The starting design is a nanobody that sits against an SIS domain-containing protein from Actinomycetes, using its framework as well as its CDR loops. All structures and binding changes described here come from computation, and none has been measured.

Target sequence: MSSADLIRLYLEEQREVMARFPVADLDHAADLLFDTYRSGGTVYGMANGGNAGTVDHFLCDFKHHPFVSDDKTRPLPASVPRLRFVNLCGSPAELTGLANDLGPDQVFAGALAPFVRPDDLVLAFSGSGNSANVVRALEVARAVGARTVAMTKGDGGKCRDLADVCVVVPGTSTFPGQTGGNDNNFHFEDMVLSVNHILVGLLRARVAESVSAGVGS

Starting nanobody: QVQLQESGGGLVQPGGSLRLSCAASGFISDIKDMSWVRQAPGEGREWVSSINPSSGSTYYADSVKGRFTIARDNVKNTLYLLMDSLKSDDTAVYYCAKKDAYSSDGPFRYYWGQGTQVTVSS

The two are predicted to dock like this:
Amino acid sequence: MSSADLIRLYLEEQREVMARFPVADLDHAADLLFDTYRSGGTVYGMANGGNAGTVDHFLCDFKHHPFVSDDKTRPLPASVPRLRFVNLCGSPAELTGLANDLGPDQVFAGALAPFVRPDDLVLAFSGSGNSANVVRALEVARAVGARTVAMTKGDGGKCRDLADVCVVVPGTSTFPGQTGGNDNNFHFEDMVLSVNHILVGLLRARVAESVSAGVGS
Amino acid sequence: QVQLQESGGGLVQPGGSLRLSCAASGFISDIKDMSWVRQAPGEGREWVSSINPSSGSTYYADSVKGRFTIARDNVKNTLYLLMDSLKSDDTAVYYCAKKDAYSSDGPFRYYWGQGTQVTVSS
């Protein structure tokens, strides 16, 4: 196949993933996010690898985008509550320290357990749905009754049973390097960023609606 | 209103067994799962086990796997936790929890019982 043929293959596969995307489950995730915002809770994000970088993108977008004017020149008034977001992937010192002291499976659980409360949301990304460090953190969240959203591919793994909402990215891939153990991994990673933008936009819309209705006063 | 009531706790020697029960009033068929959660003195809550009532699938924390069994009696609307080979580390208040399936009328809801004390000591 030419490189142009491979590019078209990738884009066609991505189109099919988007067409089959579980809209209702993502809508449920958005409800949990907005409930967390309204209750003054904190969102804790976690992922491995490239998705950990995308959680940092979530942090940037969720803390700021819903709370600025359409032209981005003015923040909303201080009386409008802001979303609290913590990226559990954000400190190499914490990641390596917890991995060294508690073991790699306990990194996110160890970072989460001292702080998570019932009004909080855990937002977790695991392609297989079985990443041990994500699963251990979801168990911590369940023990306190915190809200949980997981995003996976495949069959959802253990995350499907542990999370309040599990958004399962559909599809398979025949693109080079995206088969077998890596099946559909790039499309999953692309959709994680798309989910960031979708959820941020949905939160912005609900914040704007609550400000117009006088809820923010 | 859903209410959960745990029973069957008590004092037991190491290596002993207990069966906890959780009776639910107002139980409905749209349950996402039922769970046991425990809290040792001075510690945070620890998830122990869950059962999906539709599929019957069971899940266990590593700390109890192979020693504890979760089961549900659909006729009695009762959740059980069968605890074998009890250790001093299993000493805790055990809570029953119910998570309702999502509906268009609202987000998932958690319901908690008041707990039953399990004490494992020589």

Residues are numbered sequentially along each chain, not by an antibody scheme. The nanobody's framework residues Val37, Arg45, Trp47 and Trp112 rest on a target helix carrying Glu139, Arg142, Ala143 and Val144. That arginine forms a salt bridge with the binder's Asp33 and a hydrogen bond with its Ser50. From CDR3, Lys99 pairs with target Asp164, while Tyr102 reaches target His28 and Asp31.

## Round 1: position 104

What does arginine do in place of Ser104, a CDR3 residue with no lasting contact with the target?

Result: Predicted affinity rises, and this variant becomes the working design. Arg104 forms a salt bridge with target Asp31, so its length and positive charge probably engage an acid that serine leaves unused.

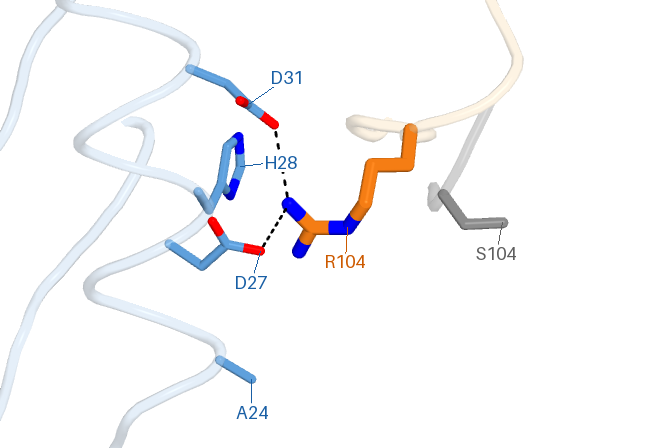
Arginine in place of Ser104 near target Asp27, His28 and Asp31, with the old side chain gray, the new one orange and target residues blue. Each close-up shows one of several predicted models, with close polar atoms joined by dashes; only those that persist from model to model count as bonds in the text.

## Round 2: position 33

In CDR1, Asp33 makes a salt bridge with target Arg142. How does glutamate fare in its place?

Result: The replacement is predicted to weaken binding, so Asp33 stays. The variant cannot be placed reliably on the target. Since the charge is unchanged, the extra methylene may upset the geometry of the pair.

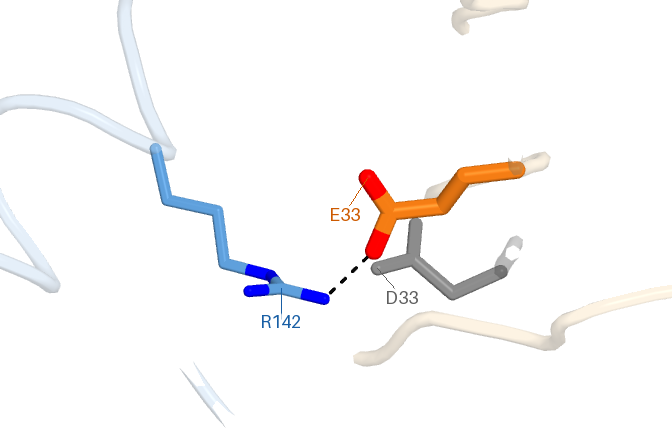
Glutamate in place of Asp33, with target Arg142.

## Round 3: position 104

What happens with methionine in place of the binder's Arg104, which pairs with target Asp31?

Result: This is a far poorer predicted binder, and arginine is kept. No dependable binding arrangement emerges. Methionine is long and flexible but neutral, which suggests that reach without charge is not enough here.

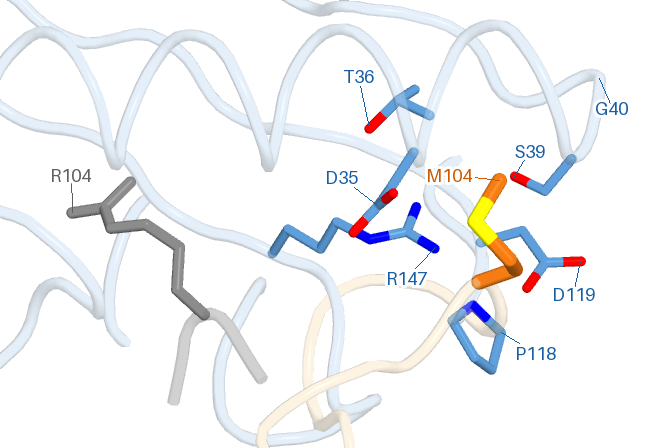
Methionine in place of Arg104, laid onto the earlier design's pose, with target Asp35, Ser39, Asp119 and Arg147.

## Round 4: position 99

Lys99 in CDR3 lies against target Asp164 and forms a salt bridge with it. What does tyrosine do in its place?

Result: Predicted affinity falls sharply, so Lys99 remains. The modelled complex is too uncertain to read, but trading a slender cation for a bulky neutral ring would remove the charge pairing and might crowd the site.

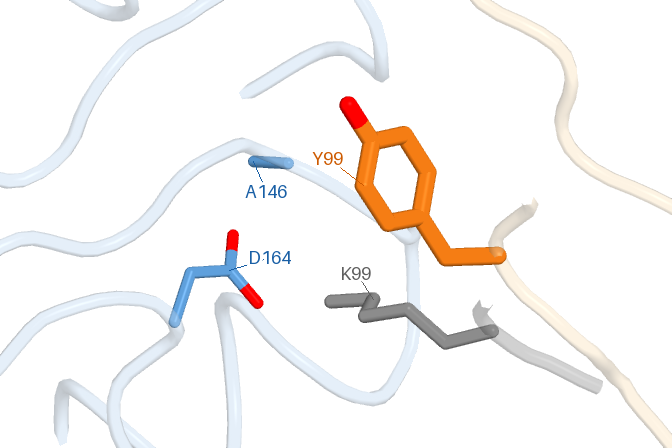
Tyrosine in place of Lys99, laid onto the earlier design's pose, with target Ala146 and Asp164.

## Round 5: position 110

How does alanine fare in place of Tyr110, the CDR3 residue resting on target Gly145?

Result: It is favored by the calculation and joins the working design. Ala110 only grazes Gly145, while the binder's Lys99 gains a hydrogen bond to the backbone of target Ala146. Removing the ring may let CDR3 settle more comfortably against this target loop.

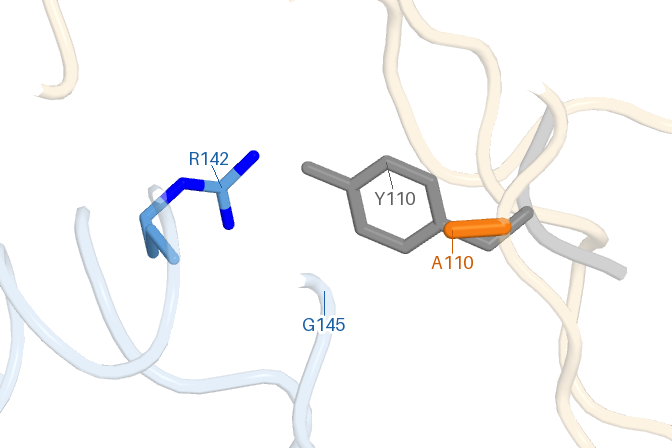
Alanine in place of Tyr110, with target Arg142 and Gly145.

## Round 6: positions 35 and 102

The binder's Ser35 hydrogen-bonds to target Arg142, and its Tyr102 lies against target His28 and Asp31, hydrogen-bonding to the latter. What follows from proline in place of Ser35 and phenylalanine in place of Tyr102?

Result: The pair is computed to be strongly unfavorable, and neither replacement is kept. There is no trustworthy pose to inspect. Each change removes a hydrogen-bonding hydroxyl, and proline may distort its strand, but their effects cannot be separated.

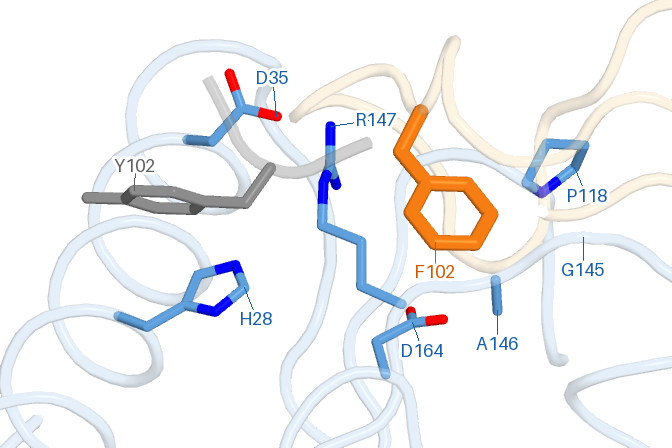
Phenylalanine in place of Tyr102, laid onto the earlier design's pose, with target residues including His28, Asp35 and Arg147.

## Round 7: position 104

In the working design, Arg104 now forms salt bridges with target Asp27 and Asp31. What about valine in its place?

Result: Valine is predicted to weaken binding greatly, so arginine stays. The nanobody's placement becomes uncertain. As with methionine, the likely cost is the loss of a positive charge beside these acids.

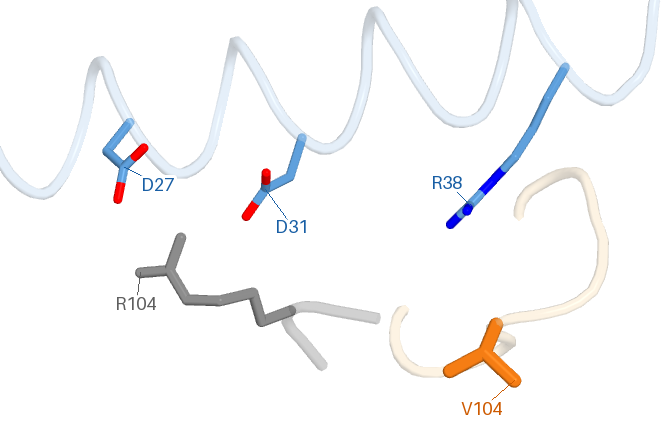
Valine in place of Arg104, laid onto the earlier design's pose, with target Asp27, Asp31 and Arg38.

## Round 8: positions 33 and 102

The binder's Asp33 pairs with target Arg142, and its Tyr102 contacts target His28 and Asp31. What happens with glutamine in place of Asp33 and histidine in place of Tyr102?

Result: The calculation heavily disfavors the combination, and it is dropped. No clear binding mode is found. Neutral glutamine cannot preserve the salt bridge, a plausible cause, though histidine may contribute too.

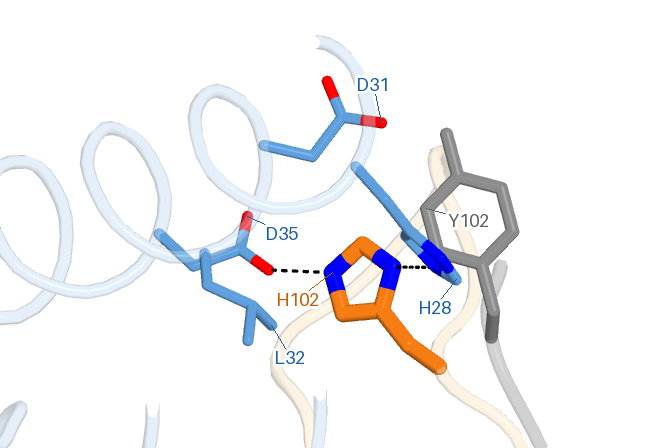
Histidine in place of Tyr102, with target His28, Asp31, Leu32 and Asp35.

## Round 9: position 108

Phe108 in CDR3 sits against target Asp31, Leu32 and Asp35, its backbone hydrogen-bonded to Asp35. How does asparagine do in its place?

Result: Predicted affinity falls, and Phe108 is retained. Of those contacts, Asn108 keeps only Leu32. The binder's Lys99 gains a hydrogen bond to the backbone of target Gly145 but loses its packing against target Asp164. A small polar amide probably covers this surface less well than a ring.

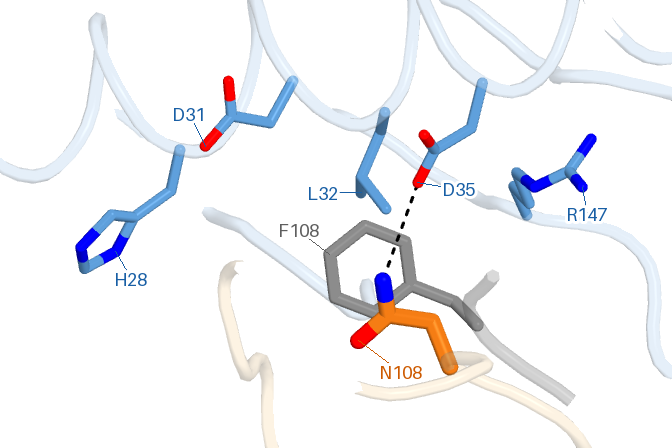
Asparagine in place of Phe108, with target Asp31, Leu32, Asp35 and Arg147.

## Round 10: positions 107 and 108

The binder's Pro107 just brushes target Asp35, while its Phe108 covers target Asp31, Leu32 and Asp35. What comes of arginine in place of Pro107 with methionine in place of Phe108?

Result: The variant is a much poorer predicted binder and is set aside. Arg107 still only skims Asp35, Met108 touches target Leu32 and Asp164, and framework Trp47 loses its packing on target Ala143. Losing proline's rigidity, the aromatic ring or both could be responsible.

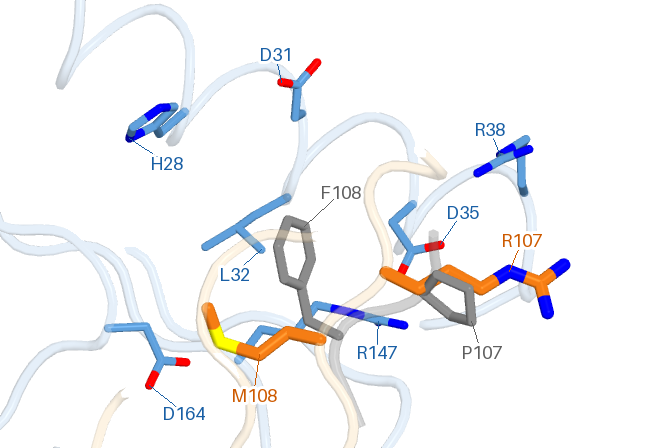
Arginine in place of Pro107 and methionine in place of Phe108, with target Leu32, Asp35, Arg38 and Asp164.

## Round 11: positions 35 and 102

The binder's Ser35 hydrogen-bonds to target Arg142, and its Tyr102 engages target His28 and Asp31. What follows from phenylalanine in place of Ser35 and glutamate in place of Tyr102?

Result: Together they are predicted to strengthen binding, and both enter the working design. Phe35 lies against Arg142, while Glu102 has no stable target partner.

CDR3's contacts shift as well. Pro107 now rests on target Asp35 and the Phe108 backbone hydrogen-bonds to target Arg147, but Arg104 loses its salt bridges. In CDR1, Lys32 leaves target Asp164, and Asp33 ends up near that like-charged residue. An aromatic face suits arginine's flat, charged tip and may help offset these costs, though neither replacement can be credited alone.

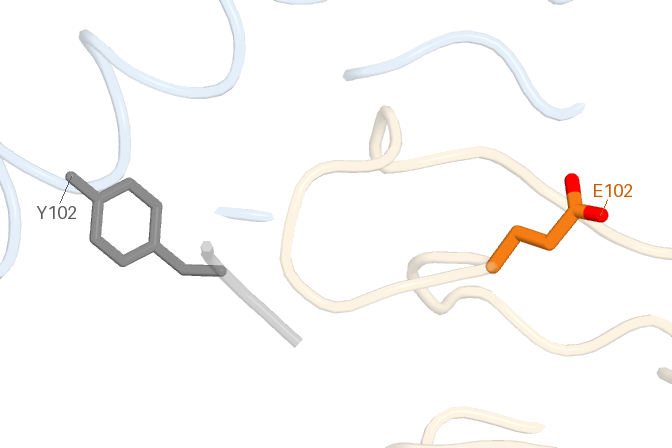
Glutamate in place of Tyr102, with the old binder laid onto the new pose and no target residue close enough to draw.

## Round 12: position 35

What does isoleucine do in place of the binder's Phe35, which leans on target Arg142?

Result: Predicted affinity drops steeply, so Phe35 stays. The variant's contacts cannot be assigned with confidence. Isoleucine is nonpolar but branched, suggesting that hydrophobicity cannot stand in for a flat ring.

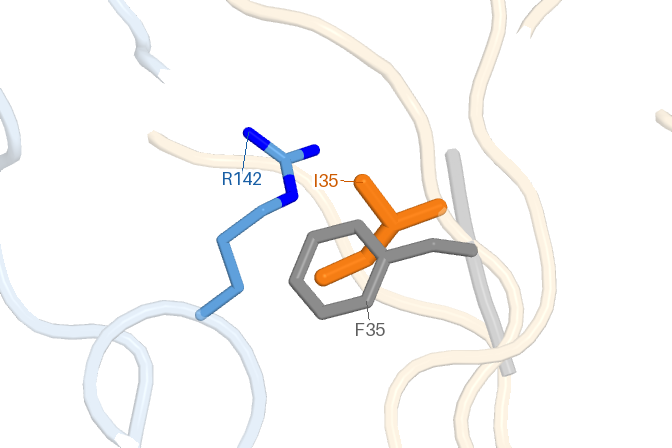
Isoleucine in place of Phe35, with target Arg142.

## Round 13: position 35

How does glutamine fare in place of the binder's Phe35, at the same contact with target Arg142?

Result: It is computed to be highly unfavorable, and the working design is unchanged. No reliable pose emerges. Glutamine, like isoleucine, lacks an aromatic face, consistent with a cation–π attraction between Phe35 and the arginine.

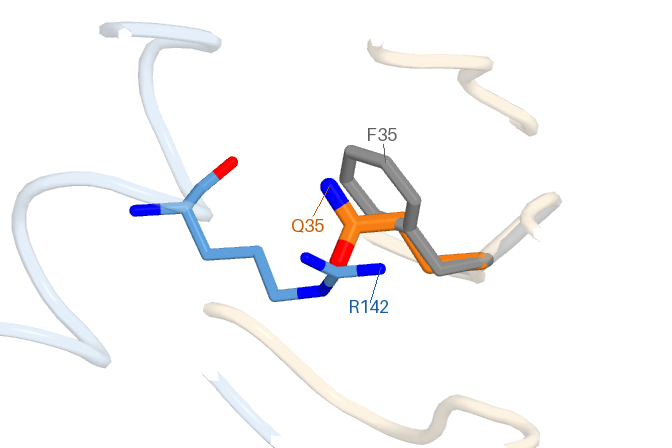
Glutamine in place of Phe35, laid onto the earlier design's pose, with target Arg142.

## Round 14: positions 33 and 59

The binder's Asp33 pairs with target Arg142 and lies near target Asp164, while Tyr59 in CDR2 currently has no persistent contact. What about tyrosine in place of Asp33 and phenylalanine in place of Tyr59?

Result: The pair is predicted to weaken binding substantially, and neither is carried forward. Tyr33 makes only glancing contact with target Arg142, Arg160, Asp161 and Ala163, and Phe59 rests on Asp161. The lost salt bridge is a likely cause, although this round does not isolate it.

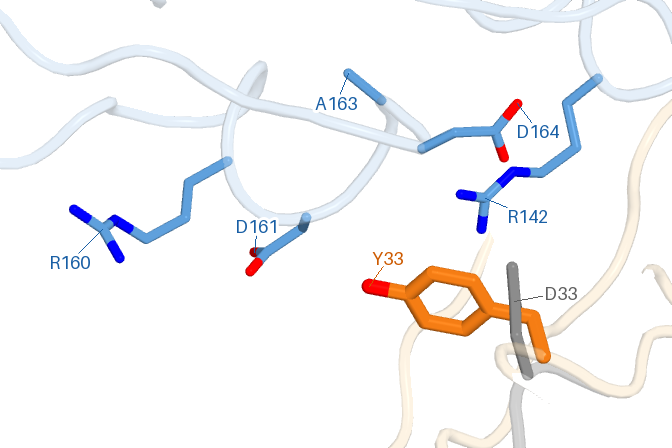
Tyrosine in place of Asp33, with target Arg142, Arg160, Asp161, Ala163 and Asp164.

## Round 15: position 108

The binder's Phe108 now lies on target Leu32 and Asp164, with backbone hydrogen bonds to target Asp35 and Arg147. What happens with arginine in its place?

Result: Arginine is disfavored by the calculation, so Phe108 remains. Arg108 keeps the backbone bonds and the Leu32 contact and adds salt bridges to target Asp31 and Asp35. However, it gives up Asp164 and approaches the positive target Arg38, which trades a hydrogen bond with the binder's Asp105 for one with Ser103. Repulsion and lost packing may outweigh the new charge pairs.

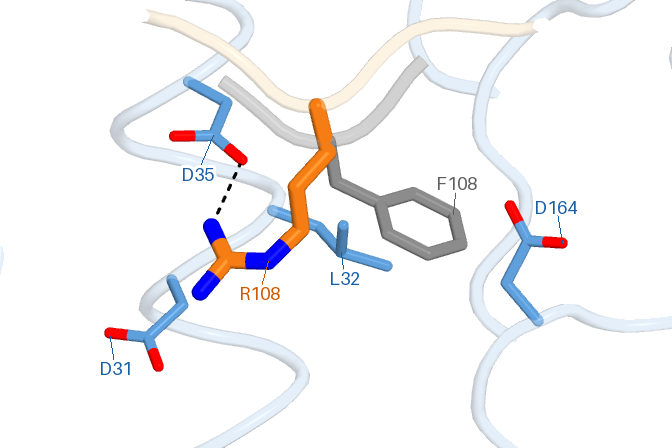
Arginine in place of Phe108, with target Asp31, Leu32, Asp35 and Asp164.

## The top-ranked design

The best of the series is the round 11 variant, a far better predicted binder than the start, with a confidently modelled interface. It differs from the start by Phe35, Glu102, Arg104 and Ala110.

Final nanobody: QVQLQESGGGLVQPGGSLRLSCAASGFISDIKDMFWVRQAPGEGREWVSSINPSSGSTYYADSVKGRFTIARDNVKNTLYLLMDSLKSDDTAVYYCAKKDAESRDGPFRAYWGQGTQVTVSS

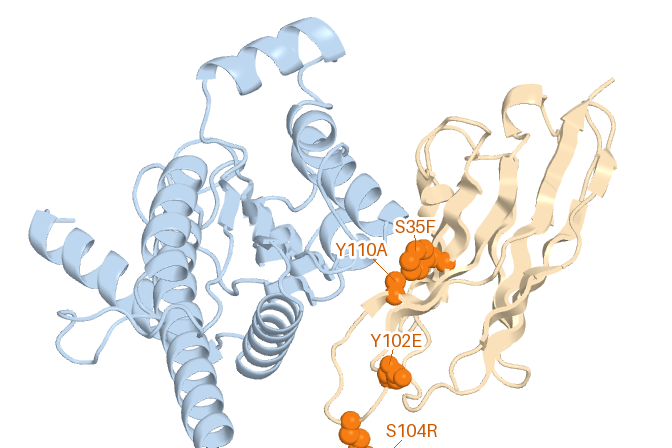
The whole final complex, with the target pale blue, the binder pale orange and the side chains that differ from the start as orange spheres.

## What this target wants

The predictions favor a binder that surrounds target Arg142 with a short acid at position 33, an aromatic ring at 35 and a hydrogen bond from Ser50. Framework Val37, Arg45, Trp47 and Trp112 cover the same helix, though they, like Ser50, are never varied.

In CDR3, the calculation prefers lysine at 99 for target Asp164, a small side chain at 110 beside target Gly145, and phenylalanine at 108 over target Leu32. Arginine is favored at 104 while it reaches target Asp31. That contact is absent from the final model, and the separate value of Glu102 is unknown.

The predictions argue against lengthening or neutralizing the binder's Asp33, putting a bulky neutral ring at 99, or giving up the rings at 35 and 108, even when a replacement at 108 offers new salt bridges.